# A minibinder against bacteriophage lambda head decoration protein D

The binder covers a surface of bacteriophage lambda head decoration protein D where largely nonpolar strands meet loops bearing small and polar residues. All structures and binding effects described here are computational predictions, with no experimental measurement behind them.

Target sequence: MKTRAHGSPDQGITLPLTVPEGAQEGIPMPYGSGGLIVVPVTARVTEADLKNPAKSLPQGLRAGQASCYLVGVQLVLSVPLPDGIPEGGVVAVQEGAFSDPAMGTIVGWKVNGKLALRSSQ

Starting binder, 94 residues: SRREELYRRMMEAVDEIERLVERRDKKGLERKFKELLRFAKENRIPLSLQKFVKAIAIVLSALVASEPSEEPEQDMKNLIEALRREVEEWRRNQ

Predicted starting complex, target first:
């Protein structure tokens, strides 16, 4: 029996993300205000961790970051996005262009400056 | 069957979209996506797939217009494969 729930991405996407001090490995949490949920898969790196020469740290993480699984995301794309979308905010489209989320269809979120494309299901 | 004909038409459209992307024919791509969305609406293709096609159209058009480089080229390939996969899943689900 597969351990993955139906509807989860088979090849989940993980990215280094800045997370709050209360973030816990394995515990889903909101990322930004657009409804994107992430799951930290490492501990959050602290300033003390970076200064401890005896500590082995995951590569590519800075203080305040954890590697996070992006729930409901199938691709992360380097398409140019409109100005003014906050990190974790929704990306929407209407009539052949990126649009105000109130006026269009939500297609994903802004994550690390890129488009995290929403899974269709 | 009618559903099999619709699936064939959808997959032919995806194949043509792939060729237009390879040629970086932005105007042809925009015309093809408009045609595909009209076709999907007229034949009552599920709204979820129509929304996905709309999203892909915008993103692919932006990538086709961008400077050639390794990352946008891979993104375009990934998007076309995602579109194929969604059409195949639609076929399997009814």
């Amino acid at each position: 029996m597969k351990t993955r729930a139906h509807g989860s991405p088979d090849q989940g996407i993980t990215l280094p993300l800045t997370v709050p001090e209360g973030a816990q490995e394995g515990i889903p949490m909101p990322y930004g205000s657009g409804g994107l949920i992430v799951v930290p898969v490492t501990a959050r790196v602290t300033e003390a961790d970076l200064k401890n020469p005896a500590k082995s740290l995951p590569q590519g993480l800075r203080a305040g970051q954890a590697s996070c699984y992006l729930v409901g995301v199938q691709l992360v794309l380097s398409v140019p996005l409109p100005d003014g979308i906050p990190e974790g905010g929704v990306v929407a489209v209407q009539e052949g262009a990126f649009s105000d989320p109130a006026m269009g269809t939500i297609v994903g979120w802004k994550v690390n400056g890129k488009l995290a494309l929403r899974s269709s299901q | 069957s009618r559903r099999e004909e619709l699936y064939r038409r959808m997959m032919e459209a995806v194949d043509e979209i792939e060729r237009l992307v390879e040629r970086r024919d932005k105007k042809g791509l925009e015309r093809k996506f408009k045609e595909l969305l009209r076709f999907a609406k007229e034949n009552r293709i599920p709204l979820s797939l129509q929304k996905f096609v709309k999203a892909i159209a915008i993103v692919l058009s932006a990538l086709v217009a961008s400077e050639p480089s390794e990352e946008p080229e891979q993104d375009m390939k990934n998007l076309i494969e995602a579109l194929r996969r969604e059409v195949e899943e639609w076929r399997r689900n009814q």

Binder helix 3 lies against target Val79, Val93, Phe98 and Val107, while helix 4 follows target Gln74 to Ser78. Each design is built on, and compared with, the baseline: the best design so far, initially the starting binder.

## The strand at target Leu77 and the patch at target Phe98

The D75Q/L79F design is predicted to bind far worse. In helix 4 of the baseline, Asp75 rests on target Leu77 and hydrogen-bonds to the backbone of target Ser78, while binder Leu79 contacts target Leu75 and Leu77. Both replacements add bulk and may crowd this strand, but no reliable binding mode emerges to separate their effects.

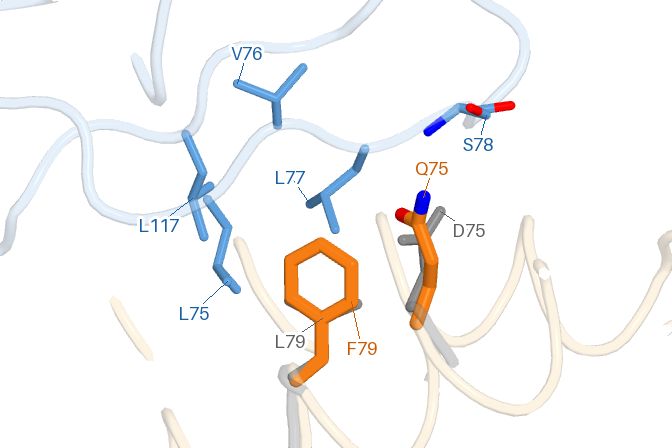
D75Q and L79F overlaid on the baseline pose near target Leu75, Leu77 and Ser78, with old side chains gray, new ones orange and target residues blue. Only one of the repeated predictions is pictured each time, with dashes for its possible hydrogen bonds; the text follows the consensus of the predictions, so the two can differ.

Predicted affinity for the A55I/D75I design falls sharply, and its placement is uncertain. Ala55, in binder helix 3, normally sits against target Val107. Isoleucine needs more room there, and at binder position 75 it cannot form a side-chain hydrogen bond. Either could matter.

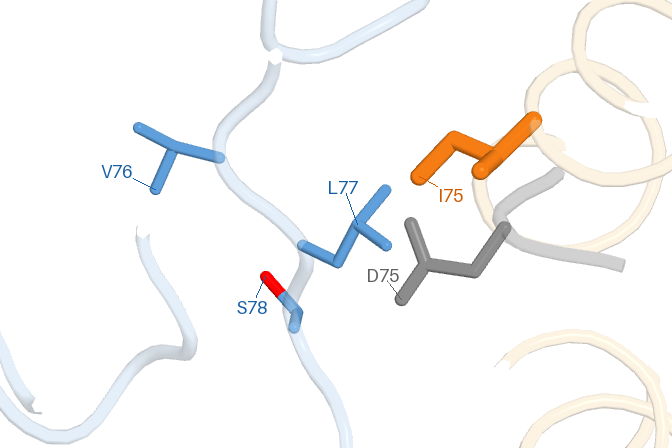
D75I beside target Val76, Leu77 and Ser78.

For the E22K/I58V design, the computed strength of binding grows greatly. Binder position 22, in helix 1, has no persistent target contact with either charge. Binder Val58 meets the same target residues as isoleucine did: Val93, Gly96, Ala97 and Phe98. The shorter side chain may fit more comfortably, but neither replacement is isolated. Both enter the baseline.

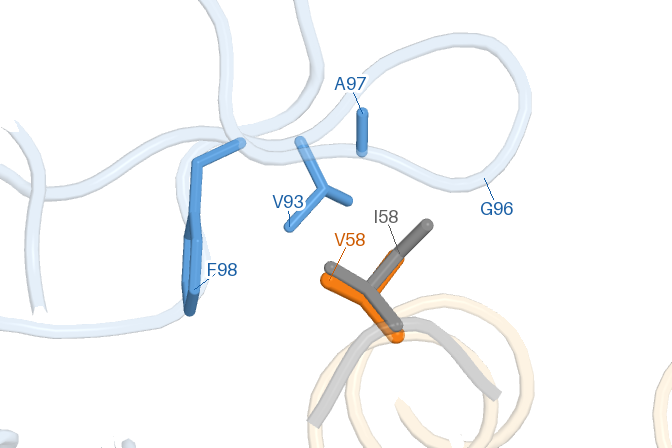
I58V against target Val93, Gly96, Ala97 and Phe98.

## The surface around target Ser120 and the Ser78 loop

When F52R and E86L are modeled together, the complex is strongly destabilized and has no dependable arrangement. In the baseline, binder Phe52 lies against target Gln74, Leu117 and Ser120, and binder Glu86 hydrogen-bonds to target Gln74, Ser120 and Gln121. The pair exchanges an aromatic ring for a charge and removes a hydrogen-bonding carboxylate.

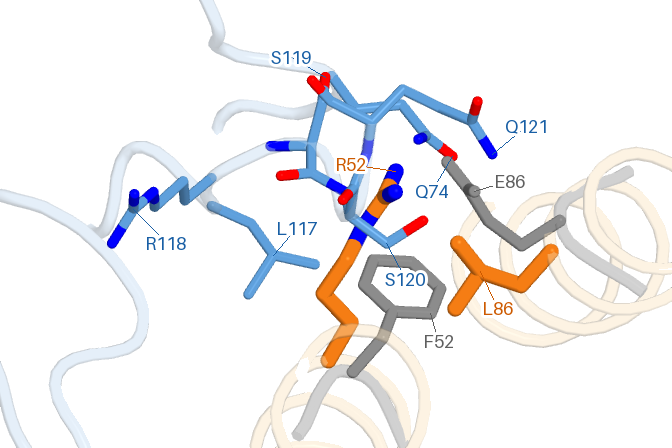
F52R and E86L overlaid on the baseline pose near target Gln74, Leu117, Ser120 and Gln121.

The A62F/E86R design is expected to bind worse. Binder Ala62 only grazes target Val79, whereas phenylalanine packs against both Val79 and Phe98. However, binder Arg86 loses the glutamate's hydrogen bonds, and binder Phe52 loses contact with target Ser120. These losses may outweigh the added packing.

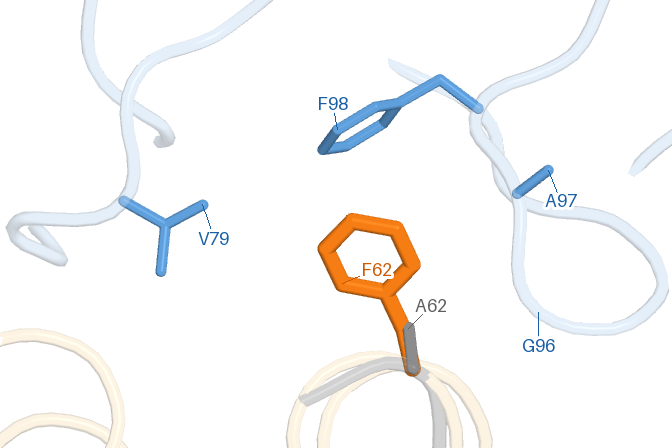
A62F near target Val79 and Phe98, with the old binder overlaid on the new pose.

Predicted affinity for the E71P/L79I design stays about the same. Binder Glu71 hydrogen-bonds to target Ser78 and forms a salt bridge with target Lys114; proline keeps neither. Binder Ile79 retains target Leu75 and Leu77, although binder Asn78 loses Leu75. The contacts do not explain this tolerance, and the baseline is kept.

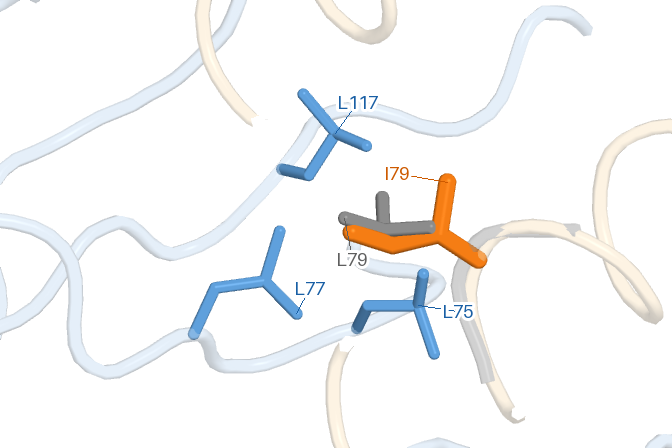
L79I beside target Leu75, Leu77 and Leu117.

For the S48A design, the computed strength of binding persists, leaving the baseline unchanged. Serine and alanine at this helix 3 position both merely brush target Ser120, so the binder's hydroxyl appears to contribute little.

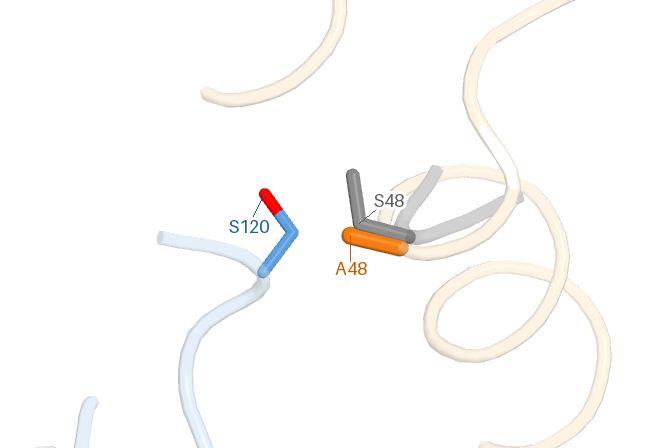
S48A near target Ser120.

Modeling E71Y with D75T greatly destabilizes the complex, and no trustworthy pose results. Both binder carboxylates that engage target Ser78 disappear, along with the charge paired with target Lys114. Because the design containing Pro71 holds up, suspicion falls on the loss of Asp75 or the bulk of tyrosine.

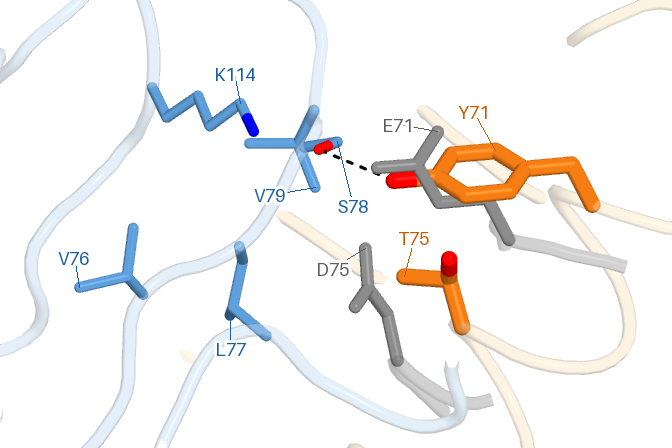
E71Y and D75T near target Leu77, Ser78 and Lys114.

The F52R design is predicted to bind better and becomes the baseline. Like phenylalanine, binder Arg52 packs against target Leu117 and Ser120, but it also hydrogen-bonds to target Gln74 and the backbone of target Arg118. A long chain with a polar tip plausibly suits this mixed surface. Binder Val59 gains target Phe98 and Leu115, and binder Ser66 gains target Pro80, while binder Lys51 and Leu79 lose target Thr105 and Leu75, respectively. The earlier F52R/E86L penalty therefore probably reflects E86L or the combination.

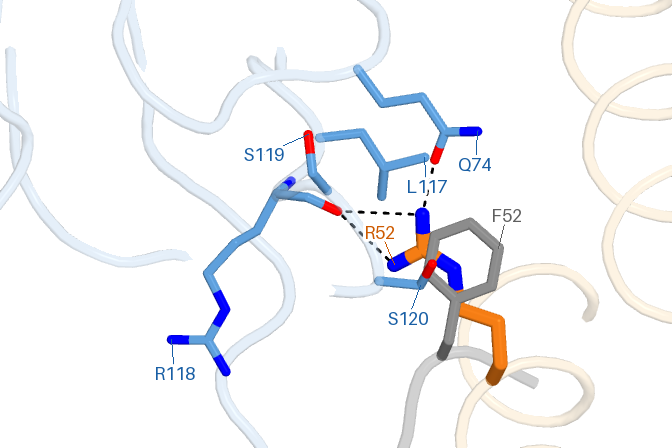
F52R among target Gln74, Leu117, Arg118 and Ser120.

## Target Val79 and the face of binder helix 4

Predicted affinity for the L63S design drops steeply, with no well-defined pose. Leu63, in binder helix 3, covers target Val79. Small, polar serine may leave that nonpolar side chain poorly covered in this setting.

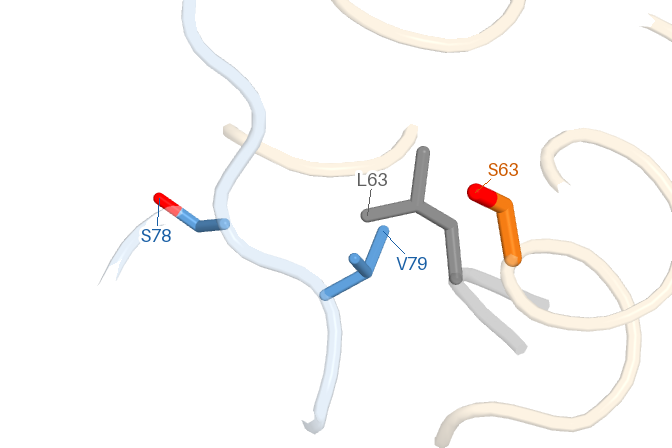
L63S beside target Ser78 and Val79.

For the Q74R design, the expected strength of binding is essentially unchanged, and the baseline stands. Neither glutamine nor arginine at this binder position in helix 4 touches the target consistently, which fits the indifference to added charge.

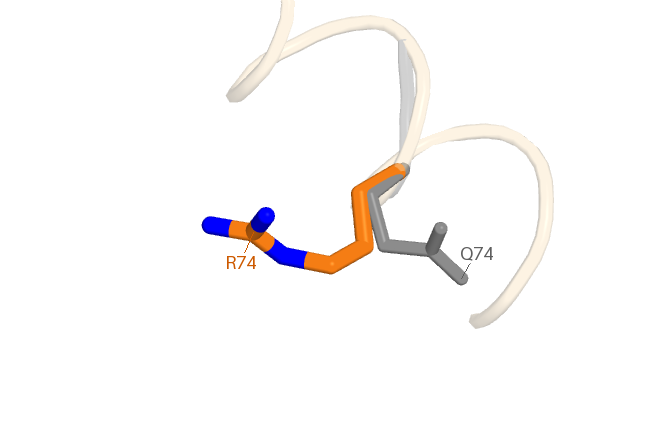
Q74R on the binder, with no target residue close enough to draw.

When L79I is modeled alone, the complex is destabilized. Binder Leu79 now rests on target Leu77, whereas isoleucine contacts Leu75 instead, and binder Val59 loses target Phe98. Branching near the backbone may alter how the helices settle. The tolerance seen alongside E71P, before Arg52 was introduced, appears to depend on context.

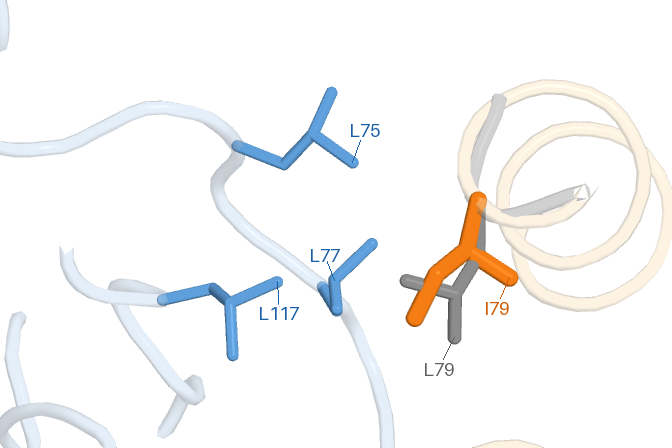
L79I near target Leu75, Leu77 and Leu117.

The L63S/A82L design is predicted to bind about as well as the baseline, which is retained. Binder Ser63 scarcely reaches target Val79. In helix 4, Ala82 only skims target Gln74 and Leu75, while leucine packs against Gln74; binder Arg52 loses target Leu117. Leu82 seems to offset the cost of Ser63, perhaps by steadying another part of the interface.

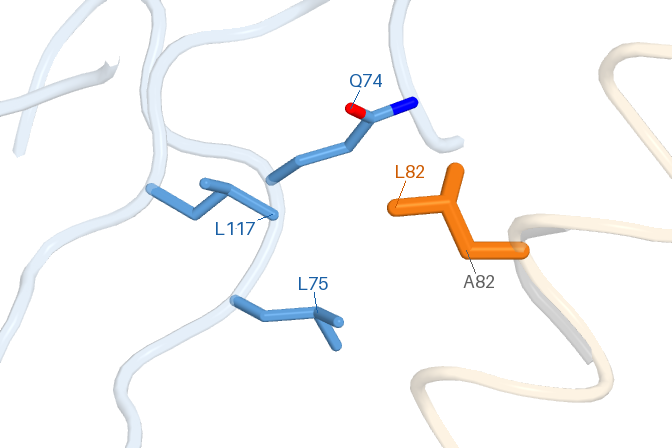
A82L, in the design containing L63S, near target Gln74, Leu75 and Leu117.

Predicted affinity for A82L alone stays about level, and the replacement is not carried forward. Binder Leu82 reaches target Pro9, Gln74 and Leu75, but binder Arg52 again loses target Leu117. The gain and loss may cancel.

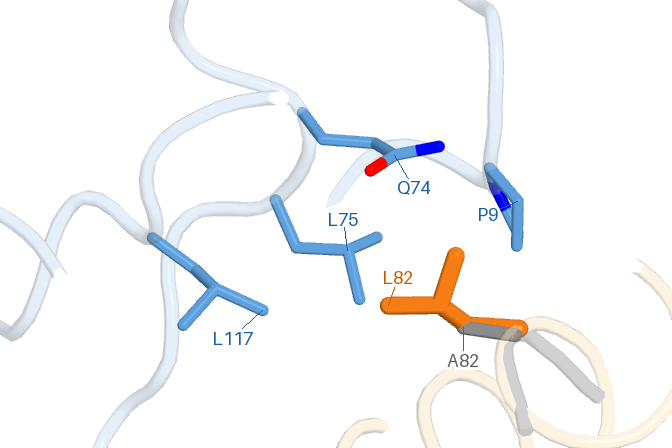
A82L among target Pro9, Gln74, Leu75 and Leu117.

For the D75Y/E89D design, the computed strength of binding shrinks greatly. The binder adopts a different pose: its Tyr75 abandons the aspartate's site at target Leu77 and Ser78, contacting target Gln74, Leu75, Leu117 and Ser120 and hydrogen-bonding to the Arg118 backbone. Binder position 89 has no lasting contact before or after, making D75Y the likelier cause, though it is not isolated.

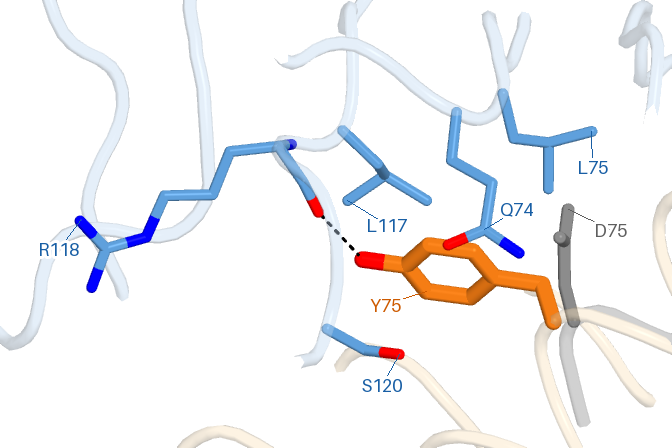
D75Y near target Gln74, Leu75, Leu117, Arg118 and Ser120, with the old binder overlaid on the new pose.

When L63I is modeled, the complex is strongly destabilized. Binder Ile63 still contacts target Val79, but the pose shifts, and binder Arg52 loses target Leu117 and its hydrogen bonds to target Gln74 and Arg118. Side-chain shape at position 63 thus seems to influence distant contacts.

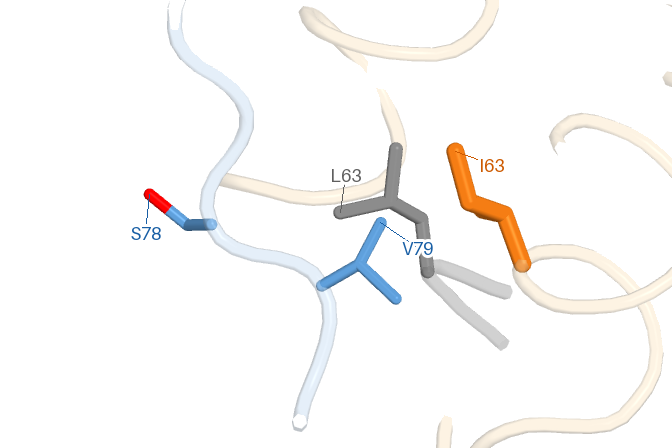
L63I beside target Ser78 and Val79.

## Target Lys114 and Val107

The E71L design is expected to bind far worse. Binder Leu71 makes no sustained target contact, forfeiting the hydrogen bond to target Ser78 and the salt bridge with target Lys114. Those losses alone cannot explain the outcome, since the design containing Pro71 shares them. Proline's backbone preferences, the accompanying L79I or the different baseline may account for the contrast.

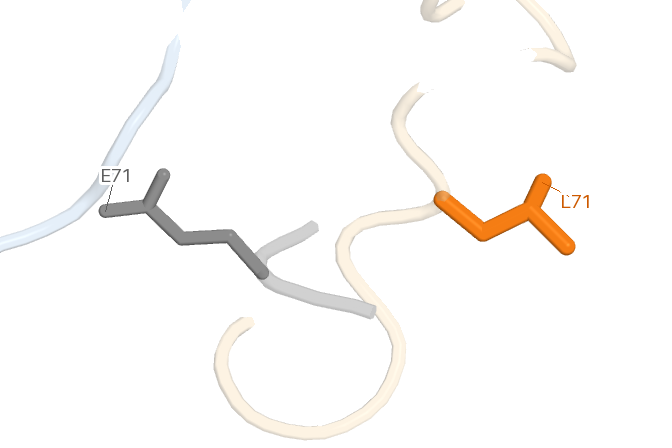
E71L with the old binder overlaid on the new pose and no target residue close enough to draw.

Predicted affinity for the A55L/R85K design goes down. Binder Leu55 keeps alanine's contact with target Val107, and binder Lys85 forms a salt bridge with target Asp10, where the baseline's arginine has no stable partner. Binder Arg52, however, loses target Leu117. Crowding by leucine is possible, but the two effects are not separated.

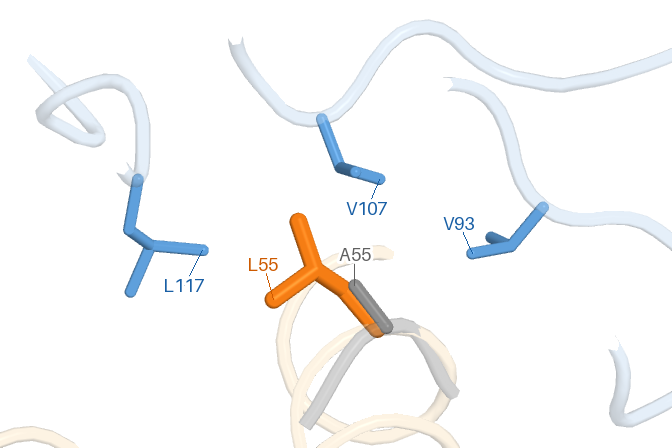
A55L near target Val93, Val107 and Leu117.

## The interface as a whole

The best design carries E22K, F52R and I58V. It has a confidently modeled interface and is predicted to bind far better than the starting binder.

Final sequence: SRREELYRRMMEAVDEIERLVKRRDKKGLERKFKELLRFAKENRIPLSLQKRVKAIAVVLSALVASEPSEEPEQDMKNLIEALRREVEEWRRNQ

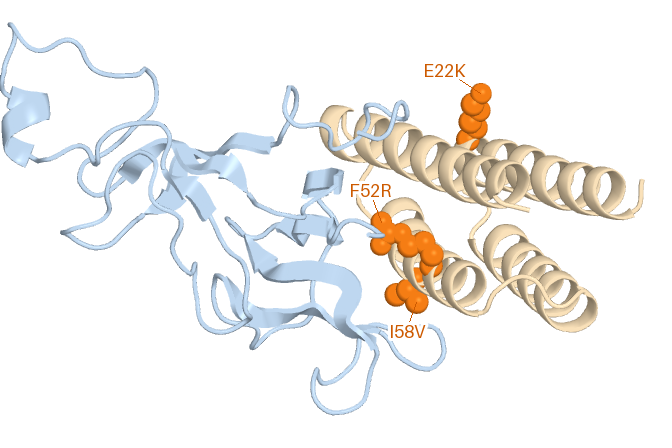
The final complex, with the target pale blue, the binder pale orange and side chains that differ from the start shown as orange spheres.

The predictions favor compact nonpolar side chains on binder helix 3: Ala55 against target Val107, and Val58 and Val59 around target Phe98. They favor leucine over isoleucine at binder positions 63 and 79, facing target Val79 and Leu77, although the preference at 79 depends on context.

Around this core, they favor hydrogen-bonding side chains: binder Arg52 for target Gln74 and the Arg118 backbone, Asp75 for the target Ser78 backbone, Glu71 for target Ser78 and Lys114, and Glu86 for target Ser120. Binder positions 48, 74 and 82 tolerate the replacements tried.

The predictions disfavor leucine at binder position 71 and serine at 63 without Leu82. Enlarging Ala55 or replacing Asp75 or Glu86 also appears best avoided, though that evidence comes only from paired replacements. Added contacts alone do not ensure better predicted binding, especially when existing ones are lost elsewhere.